Binding the sheet and helix of an ACT domain

How does a small protein grip a surface that mixes exposed backbone, oily patches and charges? Each polar group it covers gives up water and needs a new partner, and each hydrophobic patch needs a side chain that fits. Our target is a bacterial ACT domain-containing protein, and our binder is a 76-residue minibinder. Every structure and binding effect here is computed, and none is measured.

The target sequence: MSTKARRIQTLDITLPAEMGALARIYSGFHEAGVNVTASWGYEMSPSQAQAHFYVQDVEKARKTLTTMGMKPKLNDAVWFEGDNKSGAYAEMLNKVAKAGVNISATDAFAIGDRFASVLFVAEAKDFAPLCKALNI

The starting binder: MIRLFSFFYSEERFEELRDEIIEEAEEIAEILSEDYPDFDYVKVIEPSDEDVDFISFGFFGAEGYVKVAIIFFEKS

Modelled complex:
């Protein structure tokens, strides 16, 4: 139970690149009872940012974002979490590399022995090969 | 269990808006803390934090970008 890769969905939105825009989204999720497991936000330009949300209840989160005026899109990704003492992250990345799967982005975080990461594919067609490479 | 909230900025923008960026991250962390009473919170993590390893590429970790993160994890 210490380390496991699994298939997840994210809700992806575009939003203004301005201070406070993200906080308003998290406030909306909180008010609606949407539990967010992870998220990734970045500025695409001086005026526009993008965010990806890994949530527990996808349909509730989708409704919340839509009510706030956003246009959420579903995307597929892999979530990997656990204990990195065994080099499990490096082993996972090696499996992906050997399979030749196109990964468009990854983010990983480690503090002490605790570890979490996400893998996004370059195109939708790459997701099934990614899952096969990771035996999930 | 970990909850991870990552925010990526160019180095130039982070230098320009550091205080505002950190203040918003702390506001978000406070909002999220109300949803995670069983977690030890919480650290708003800046690029200079020595106890943290980041591994990012593609959109999230391109050269010239820095990461600010909010981390929740269960009590060890």
């Amino acid at each position: 139970m210490s380390t496991k890769a699994r298939r997840i969905q994210t809700l992806d939105i575009t939003l203004p690149a301005e201070m406070g825009a993200l906080a308003r989204i998290y406030s909306g999720f909180h008010e609606a009872g949407v539990n967010v497991t992870a998220s990734w936000g970045y500025e695409m330009s001086p005026s526009q940012a993008q965010a990806h949300f890994y949530v527990q209840d996808v349909e509730k989160a989708r409704k919340t974002l839509t009510t706030m005026g956003m246009k959420p899109k579903l995307n597929d990704a892999v979530w990997f979490e656990g204990d990195n003492k065994s080099g499990a992250y490096a082993e996972m990345l090696n499996k992906v590399a050997k399979a030749g799967v196109n990964i468009s982005a990854t983010d990983a975080f480690a503090i002490g022995d605790r570890f979490a990461s996400v893998l996004f594919v370059a195109e939708a067609k790459d997701f099934a090969p990614l899952c096969k490479a990771l035996n999930i | 269990m970990i909850r991870l909230f990552s925010f990526f900025y160019s180095e130039e923008r982070f230098e320009e808006l550091r205080d505002e960026i950190i203040e918003e991250a702390e506001e978000i962390a406070e909002i999220l803390s109300e949803d995670y009473p069983d977690f030890d919170y919480v650290k708003v993590i800046e690029p200079s934090d020595e106890d943290v390893d980041f591994i990012s590429f593609g959109f999230f970790g391109a050269e010239g970008y820095v990461k600010v993160a909010i981390i929740f994890f269960e009590k060890s």

Each candidate makes a few swaps in the parent sequence, meaning the best binder so far.

We begin in the binder's third strand, with glutamate in place of Asp53 and valine in place of Ile55. The old residues pair with the backbone of target Ala110 and Ala108, and Ile55 also touches target Tyr89. Compared with the parent sequence, these swaps produce equivalent predicted binding. All three contacts survive, probably because backbone pairing asks little of the side chain. The parent stays.

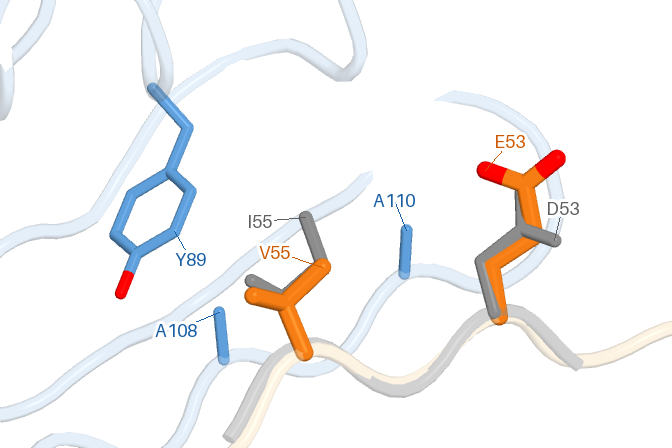
Glutamate in place of Asp53 and valine in place of Ile55 near target Tyr89, Ala108 and Ala110, with old side chains gray, new ones orange and target residues blue. These views use one predicted model apiece and draw its polar contacts as dashes; the text follows the consensus of the predictions, so the two can differ.

Now take tryptophan in place of Met1, which grazes target Glu81 and Arg114, and tyrosine in place of Phe54, which rests on target Phe109. Predicted affinity stands level with that of the parent, which we keep. The tryptophan leans on Glu81, and the tyrosine preserves the aromatic contact.

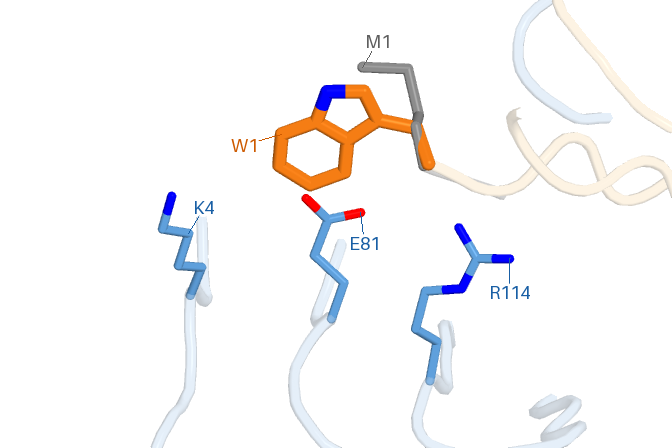
Tryptophan in place of Met1, with target Lys4, Glu81 and Arg114.

Next come tyrosine in place of Phe5, which lies against target Tyr26 and Val36 through Ala38, and tryptophan in place of Glu20, a helix residue touching target Met19. This binder is predicted to match the parent and is set aside. The tyrosine hydrogen-bonds to the Val36 backbone but leaves Tyr26, perhaps an even trade, while the tryptophan still touches Met19.

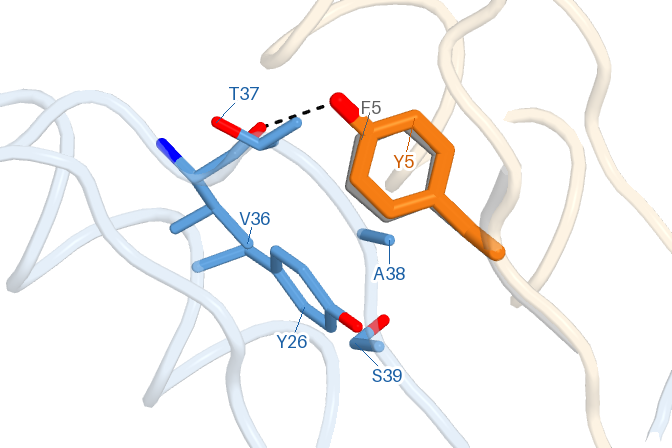
Tyrosine in place of Phe5, with target Tyr26 and Val36 through Ser39.

In the first strand, consider valine in place of Ile2 and tyrosine in place of Ser6. Ile2 covers target Arg114 through Ala116 and bonds to Glu81 through its backbone; Ser6 pairs with target Ser39 and Gly41 and bonds to Asp107. If these go in, binding is expected to weaken. The valine loses most of its contacts, while the tyrosine keeps its bonds and reaches target Trp40, which binder Phe60 leaves. Lost packing or crowding could be responsible.

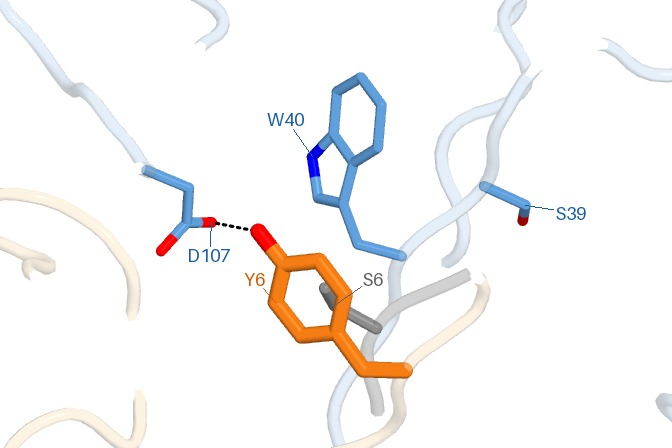
Tyrosine in place of Ser6, with target Ser39, Trp40 and Asp107.

Now we try alanine in place of Ser56, arginine in place of Lys67 and valine in place of Ile71. Ser56 hydrogen-bonds to target Asp107, Lys67 bonds to both that carboxylate and the Ala108 backbone, and Ile71 touches target Phe109. If I had to sum up the prediction in a word, it'd be better. The salt bridge and Phe109 contact persist, but backbone pairing shifts: binder Ala56 and Gly58 take over target Ala108 and Thr106 from Ile55 and Phe57. The strand may sit more comfortably this way. All three swaps enter the parent sequence.

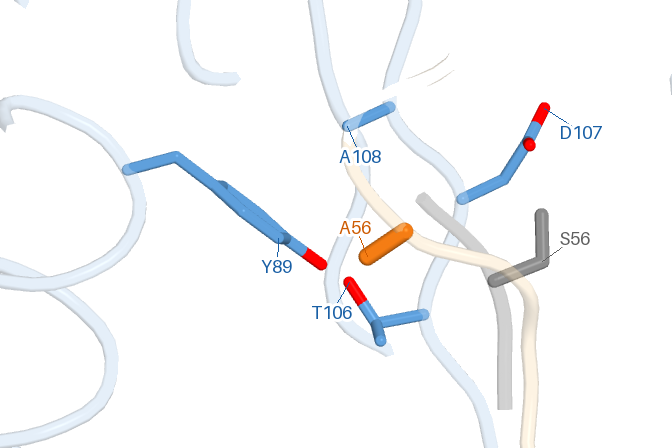
Alanine in place of Ser56, with target Tyr89 and Thr106 through Ala108.

Our next candidate has valine in place of Leu4, isoleucine in place of Phe5 and lysine in place of Phe54. Leu4 and Phe54 both touch target Phe109, and Phe5 lies by target Tyr26. Against the new parent, this produces looser predicted binding. The valine and isoleucine stay engaged, but the lysine finds no stable partner, and binder Ile45 also leaves Phe109. Stripping that ring of hydrophobic neighbors is a plausible cost.

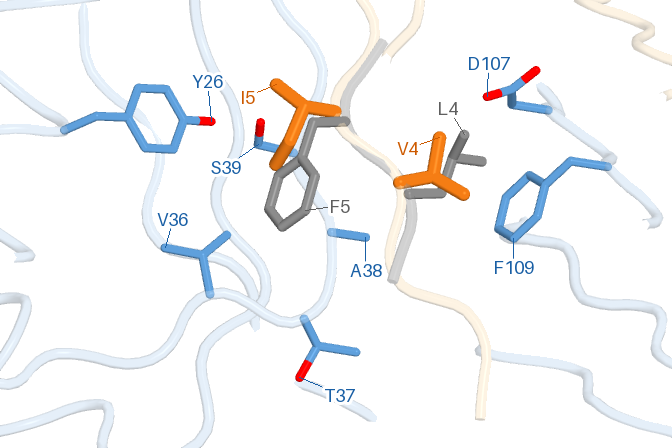
Valine in place of Leu4 and isoleucine in place of Phe5, with target Tyr26, Val36 through Ser39, Asp107 and Phe109.

Then we have leucine in place of Ile2, glutamate in place of Arg13 and glycine in place of Ala56. Their partners on the target are, respectively, Arg114, Glu43 through a salt bridge, and the Ala108 backbone. Predicted affinity falls below the parent's. The leucine adds target Phe109 and the glycine keeps its pairing, but the glutamate puts a negative charge beside Glu43. Repulsion is my leading suspect.

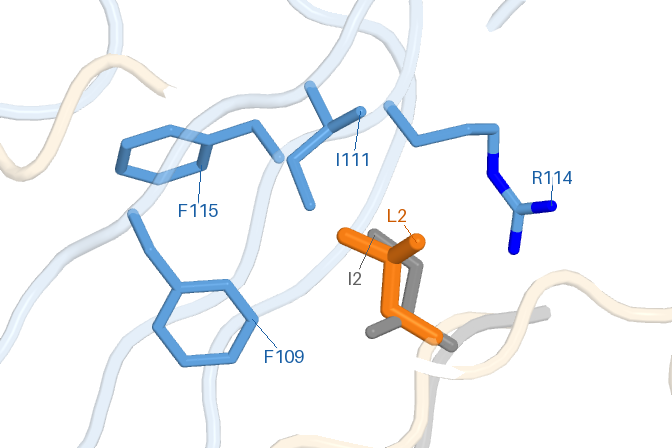
Leucine in place of Ile2, with target Phe109, Ile111, Arg114 and Phe115.

What about lysine in place of Tyr9, which rests on target Glu43, and serine in place of Asp35, which hydrogen-bonds to target His30? This binder is predicted to underperform the parent by a wide margin. No reliable bound arrangement emerges, so we have no new contacts to explain it and cannot tell which swap matters.

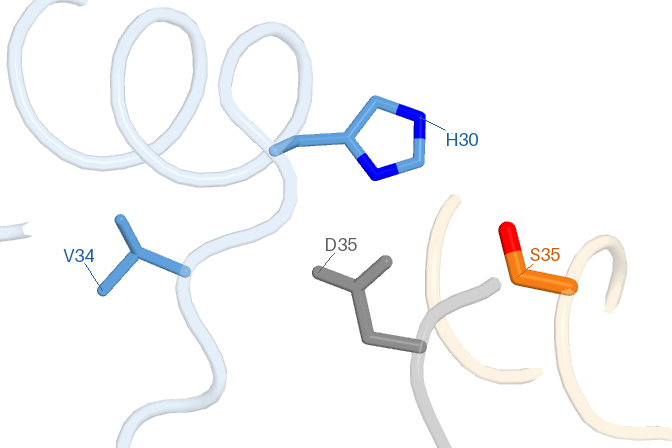
Serine in place of Asp35, overlaid on the parent's pose, with target His30 and Val34.

Here are phenylalanine in place of Ile2, phenylalanine in place of Glu20 and valine in place of Asp35, at positions touching target Arg114, Met19 and His30, respectively. With these, binding is expected to weaken sharply. Both rings find packing, but valine cannot hydrogen-bond to His30, and binder Ala56 and Gly58 lose their backbone pairing. Those missing bonds may outweigh the added hydrophobic surface.

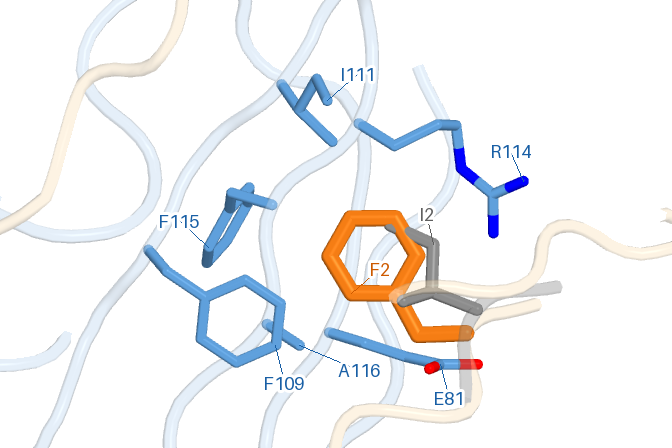
Phenylalanine in place of Ile2, with target Glu81, Phe109, Ile111 and Arg114 through Ala116.

We turn to aspartate in place of Ala56, serine in place of Gly58 and leucine in place of Glu74. The first two positions pair with target Ala108 and Thr106, and the third only brushes target Arg114. In a word, the prediction is neutral, and the parent stays. Those contacts are unchanged, again suggesting that backbone pairing tolerates different side chains.

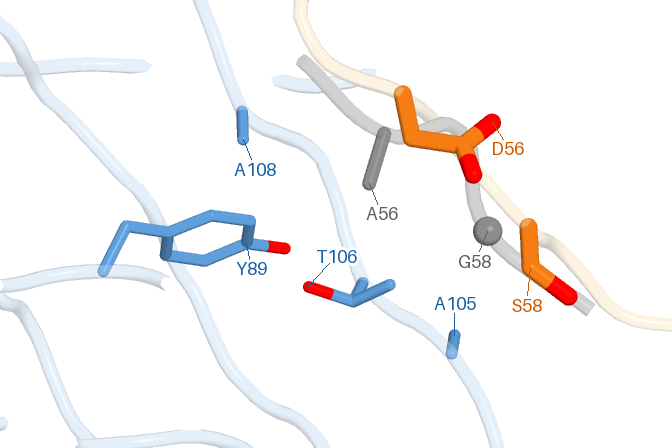
Aspartate in place of Ala56 and serine in place of Gly58, with target Tyr89, Ala105, Thr106 and Ala108.

Consider tyrosine in place of Phe59, a loop residue on target Ser104 and Ala105, with leucine in place of Val71, on target Phe109. Relative to the parent, the pair produces looser predicted binding. Both keep their partners and the leucine adds target Ile111, so the contacts leave this result unexplained.

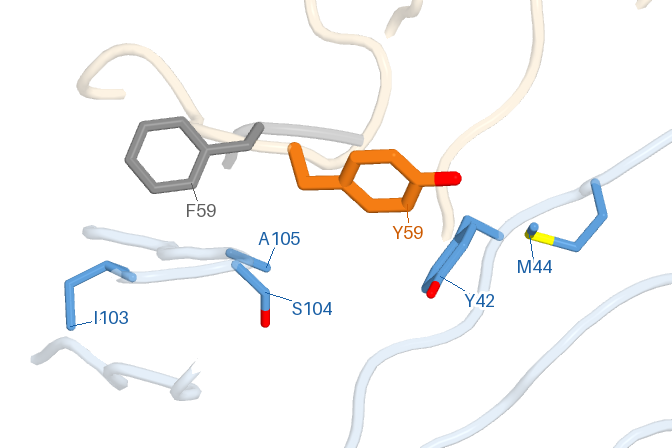
Tyrosine in place of Phe59, with target Tyr42, Met44 and Ile103 through Ala105.

Next are threonine in place of Asp35, the partner of target His30, and histidine in place of Phe57, which skims target Thr106. Computed affinity stands level with the parent's, and neither swap is kept. The histidine settles against Thr106. The threonine retains the His30 hydrogen bond that valine could not make, which may be why it is tolerated.

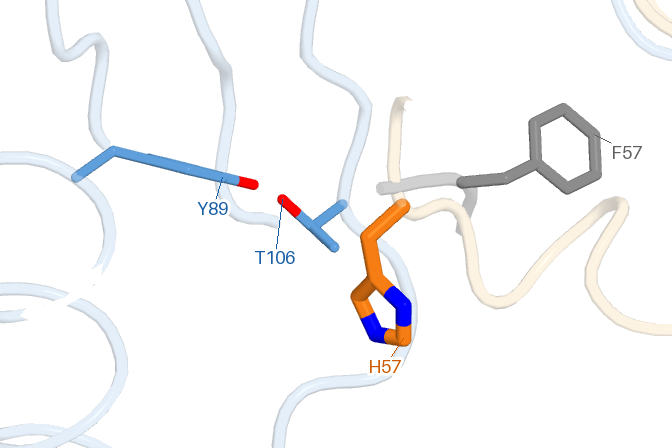
Histidine in place of Phe57, with target Tyr89 and Thr106.

This candidate combines tyrosine in place of Phe7, alanine in place of Ile21 and tyrosine in place of Phe59. Phe7 touches target Leu22 and Tyr26, Ile21 target Met19, and Phe59 target Ser104 and Ala105. It is predicted to match the parent, which remains. Binder Tyr7 trades Tyr26 for target Gly41 through Glu43, the alanine nearly lets go of Met19, and Tyr59 pairs with the Ser104 backbone. Gains and losses may cancel.

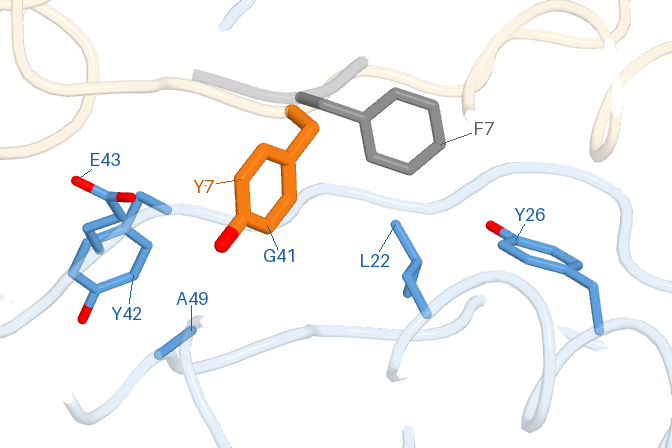
Tyrosine in place of Phe7, with target Leu22, Tyr26, Gly41 through Glu43 and Ala49.

Take tyrosine in place of Phe7 again, now with valine in place of Arg3, which touches target Thr37, and leucine in place of Ile28, which meets target Leu22, Ala23 and Tyr26. If these are introduced, predicted binding weakens greatly. The valine and leucine keep their partners and the tyrosine bonds to Tyr26, but binder Phe5 loses target Thr37 and Ala38. Since this tyrosine was tolerated before, I suspect the other swaps or the combination.

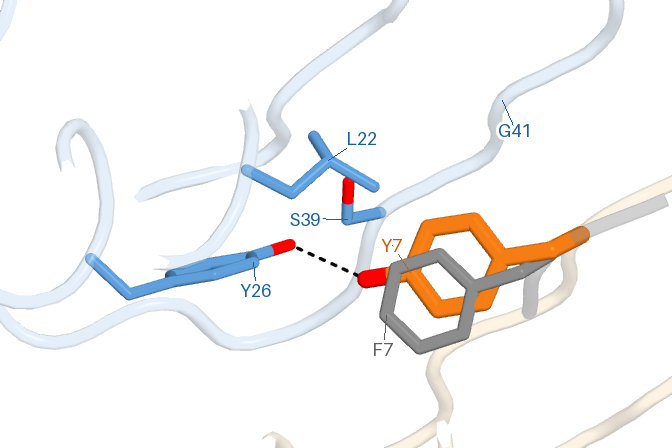
Tyrosine in place of Phe7, with target Leu22, Tyr26, Ser39 and Gly41.

Now for isoleucine in place of Val42, a second-strand residue with no consistent target contact, and valine in place of Ile55, which touches target Tyr89. My word for this prediction is better. The valine gives up Tyr89, while the isoleucine reaches target Phe109 and Ile111, and binder Val44 also meets Phe109. Fuller coverage of that patch may help, though neither swap is tested alone. Both join the parent sequence.

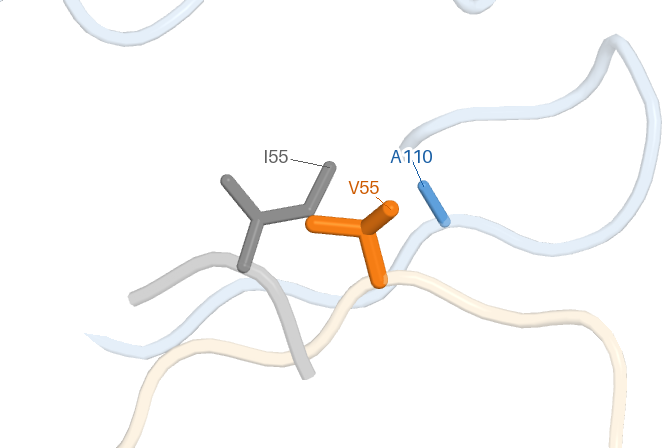
Valine in place of Ile55, with the old binder overlaid on the new pose, near target Ala110.

On that parent we try leucine in place of Ile2, histidine in place of Phe5 and glutamate in place of Asp53. Ile2 covers target Ile111 and Arg114 through Ala116, Phe5 lies among target Tyr26 and Val36 through Ala38, and Asp53 grazes target Ile111 and Gly112. Together the swaps produce tighter predicted binding, and we carry them forward. The histidine keeps a ring in place while hydrogen-bonding to target Tyr26 and Ser39, which plausibly suits this partly polar pocket. But the glutamate also pairs with the target's Ala110 backbone and the leucine holds Arg114 through Ala116, so credit belongs to the group.

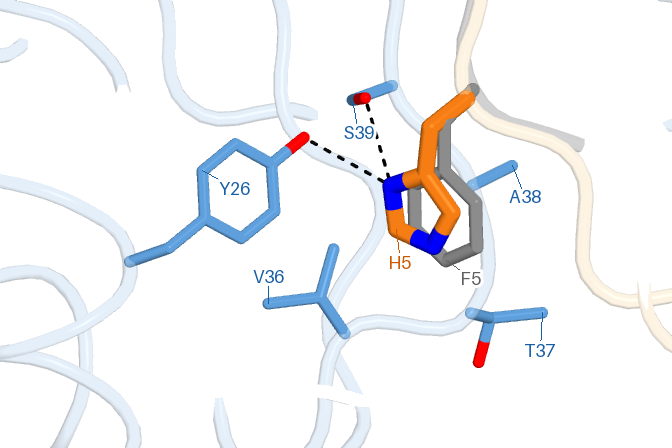
Histidine in place of Phe5, with target Tyr26 and Val36 through Ser39.

Next come histidine in place of Met1, threonine in place of Leu2 and tyrosine in place of Glu34. The old residues contact target Glu81, Arg114 through Ala116, and His30, respectively. Predicted affinity stands level with the parent's, so the parent stays. The first two positions now hydrogen-bond to Glu81, while the tyrosine touches His30 without bonding and binder His5 loses some packing, perhaps another even exchange.

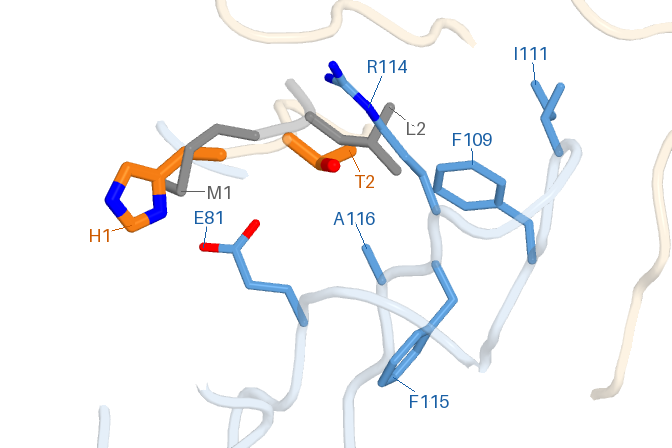
Threonine in place of Leu2 and histidine in place of Met1, with target Glu81, Phe109, Ile111 and Arg114 through Ala116.

The best design therefore carries Leu2, His5, Ile42, Glu53, Val55, Ala56, Arg67 and Val71, and is predicted to bind far better than the start.

Its sequence: MLRLHSFFYSEERFEELRDEIIEEAEEIAEILSEDYPDFDYIKVIEPSDEDVEFVAFGFFGAEGYVRVAIVFFEKS

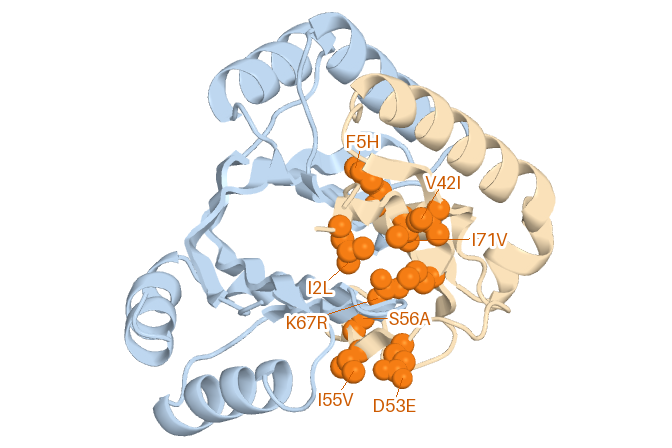
The final complex, with the target pale blue, the binder pale orange and side chains that differ from the start as orange spheres.

So what does this target want? The predictions favor backbone pairing along two stretches: binder positions 4, 6 and 8 with target Ser39 and Gly41, and binder positions 53 to 58 with target Thr106, Ala108 and Ala110. They favor hydrophobic side chains at binder positions 4, 52, 54, 71 and 73 over target Phe109 and Ile111, and at 7, 28, 31 and 32 against the helix bearing target Tyr26. The favored polar partners are binder His5 for target Tyr26 and Ser39, Arg13 for target Glu43, Arg67 for target Asp107, and aspartate or threonine at 35 for target His30.

The predictions discourage an acid at binder position 13, lysine at 54 or 9, tyrosine at 6, and valine or serine at 35. Each of those arrives with other swaps, so treat them as cautions whose individual costs remain unknown.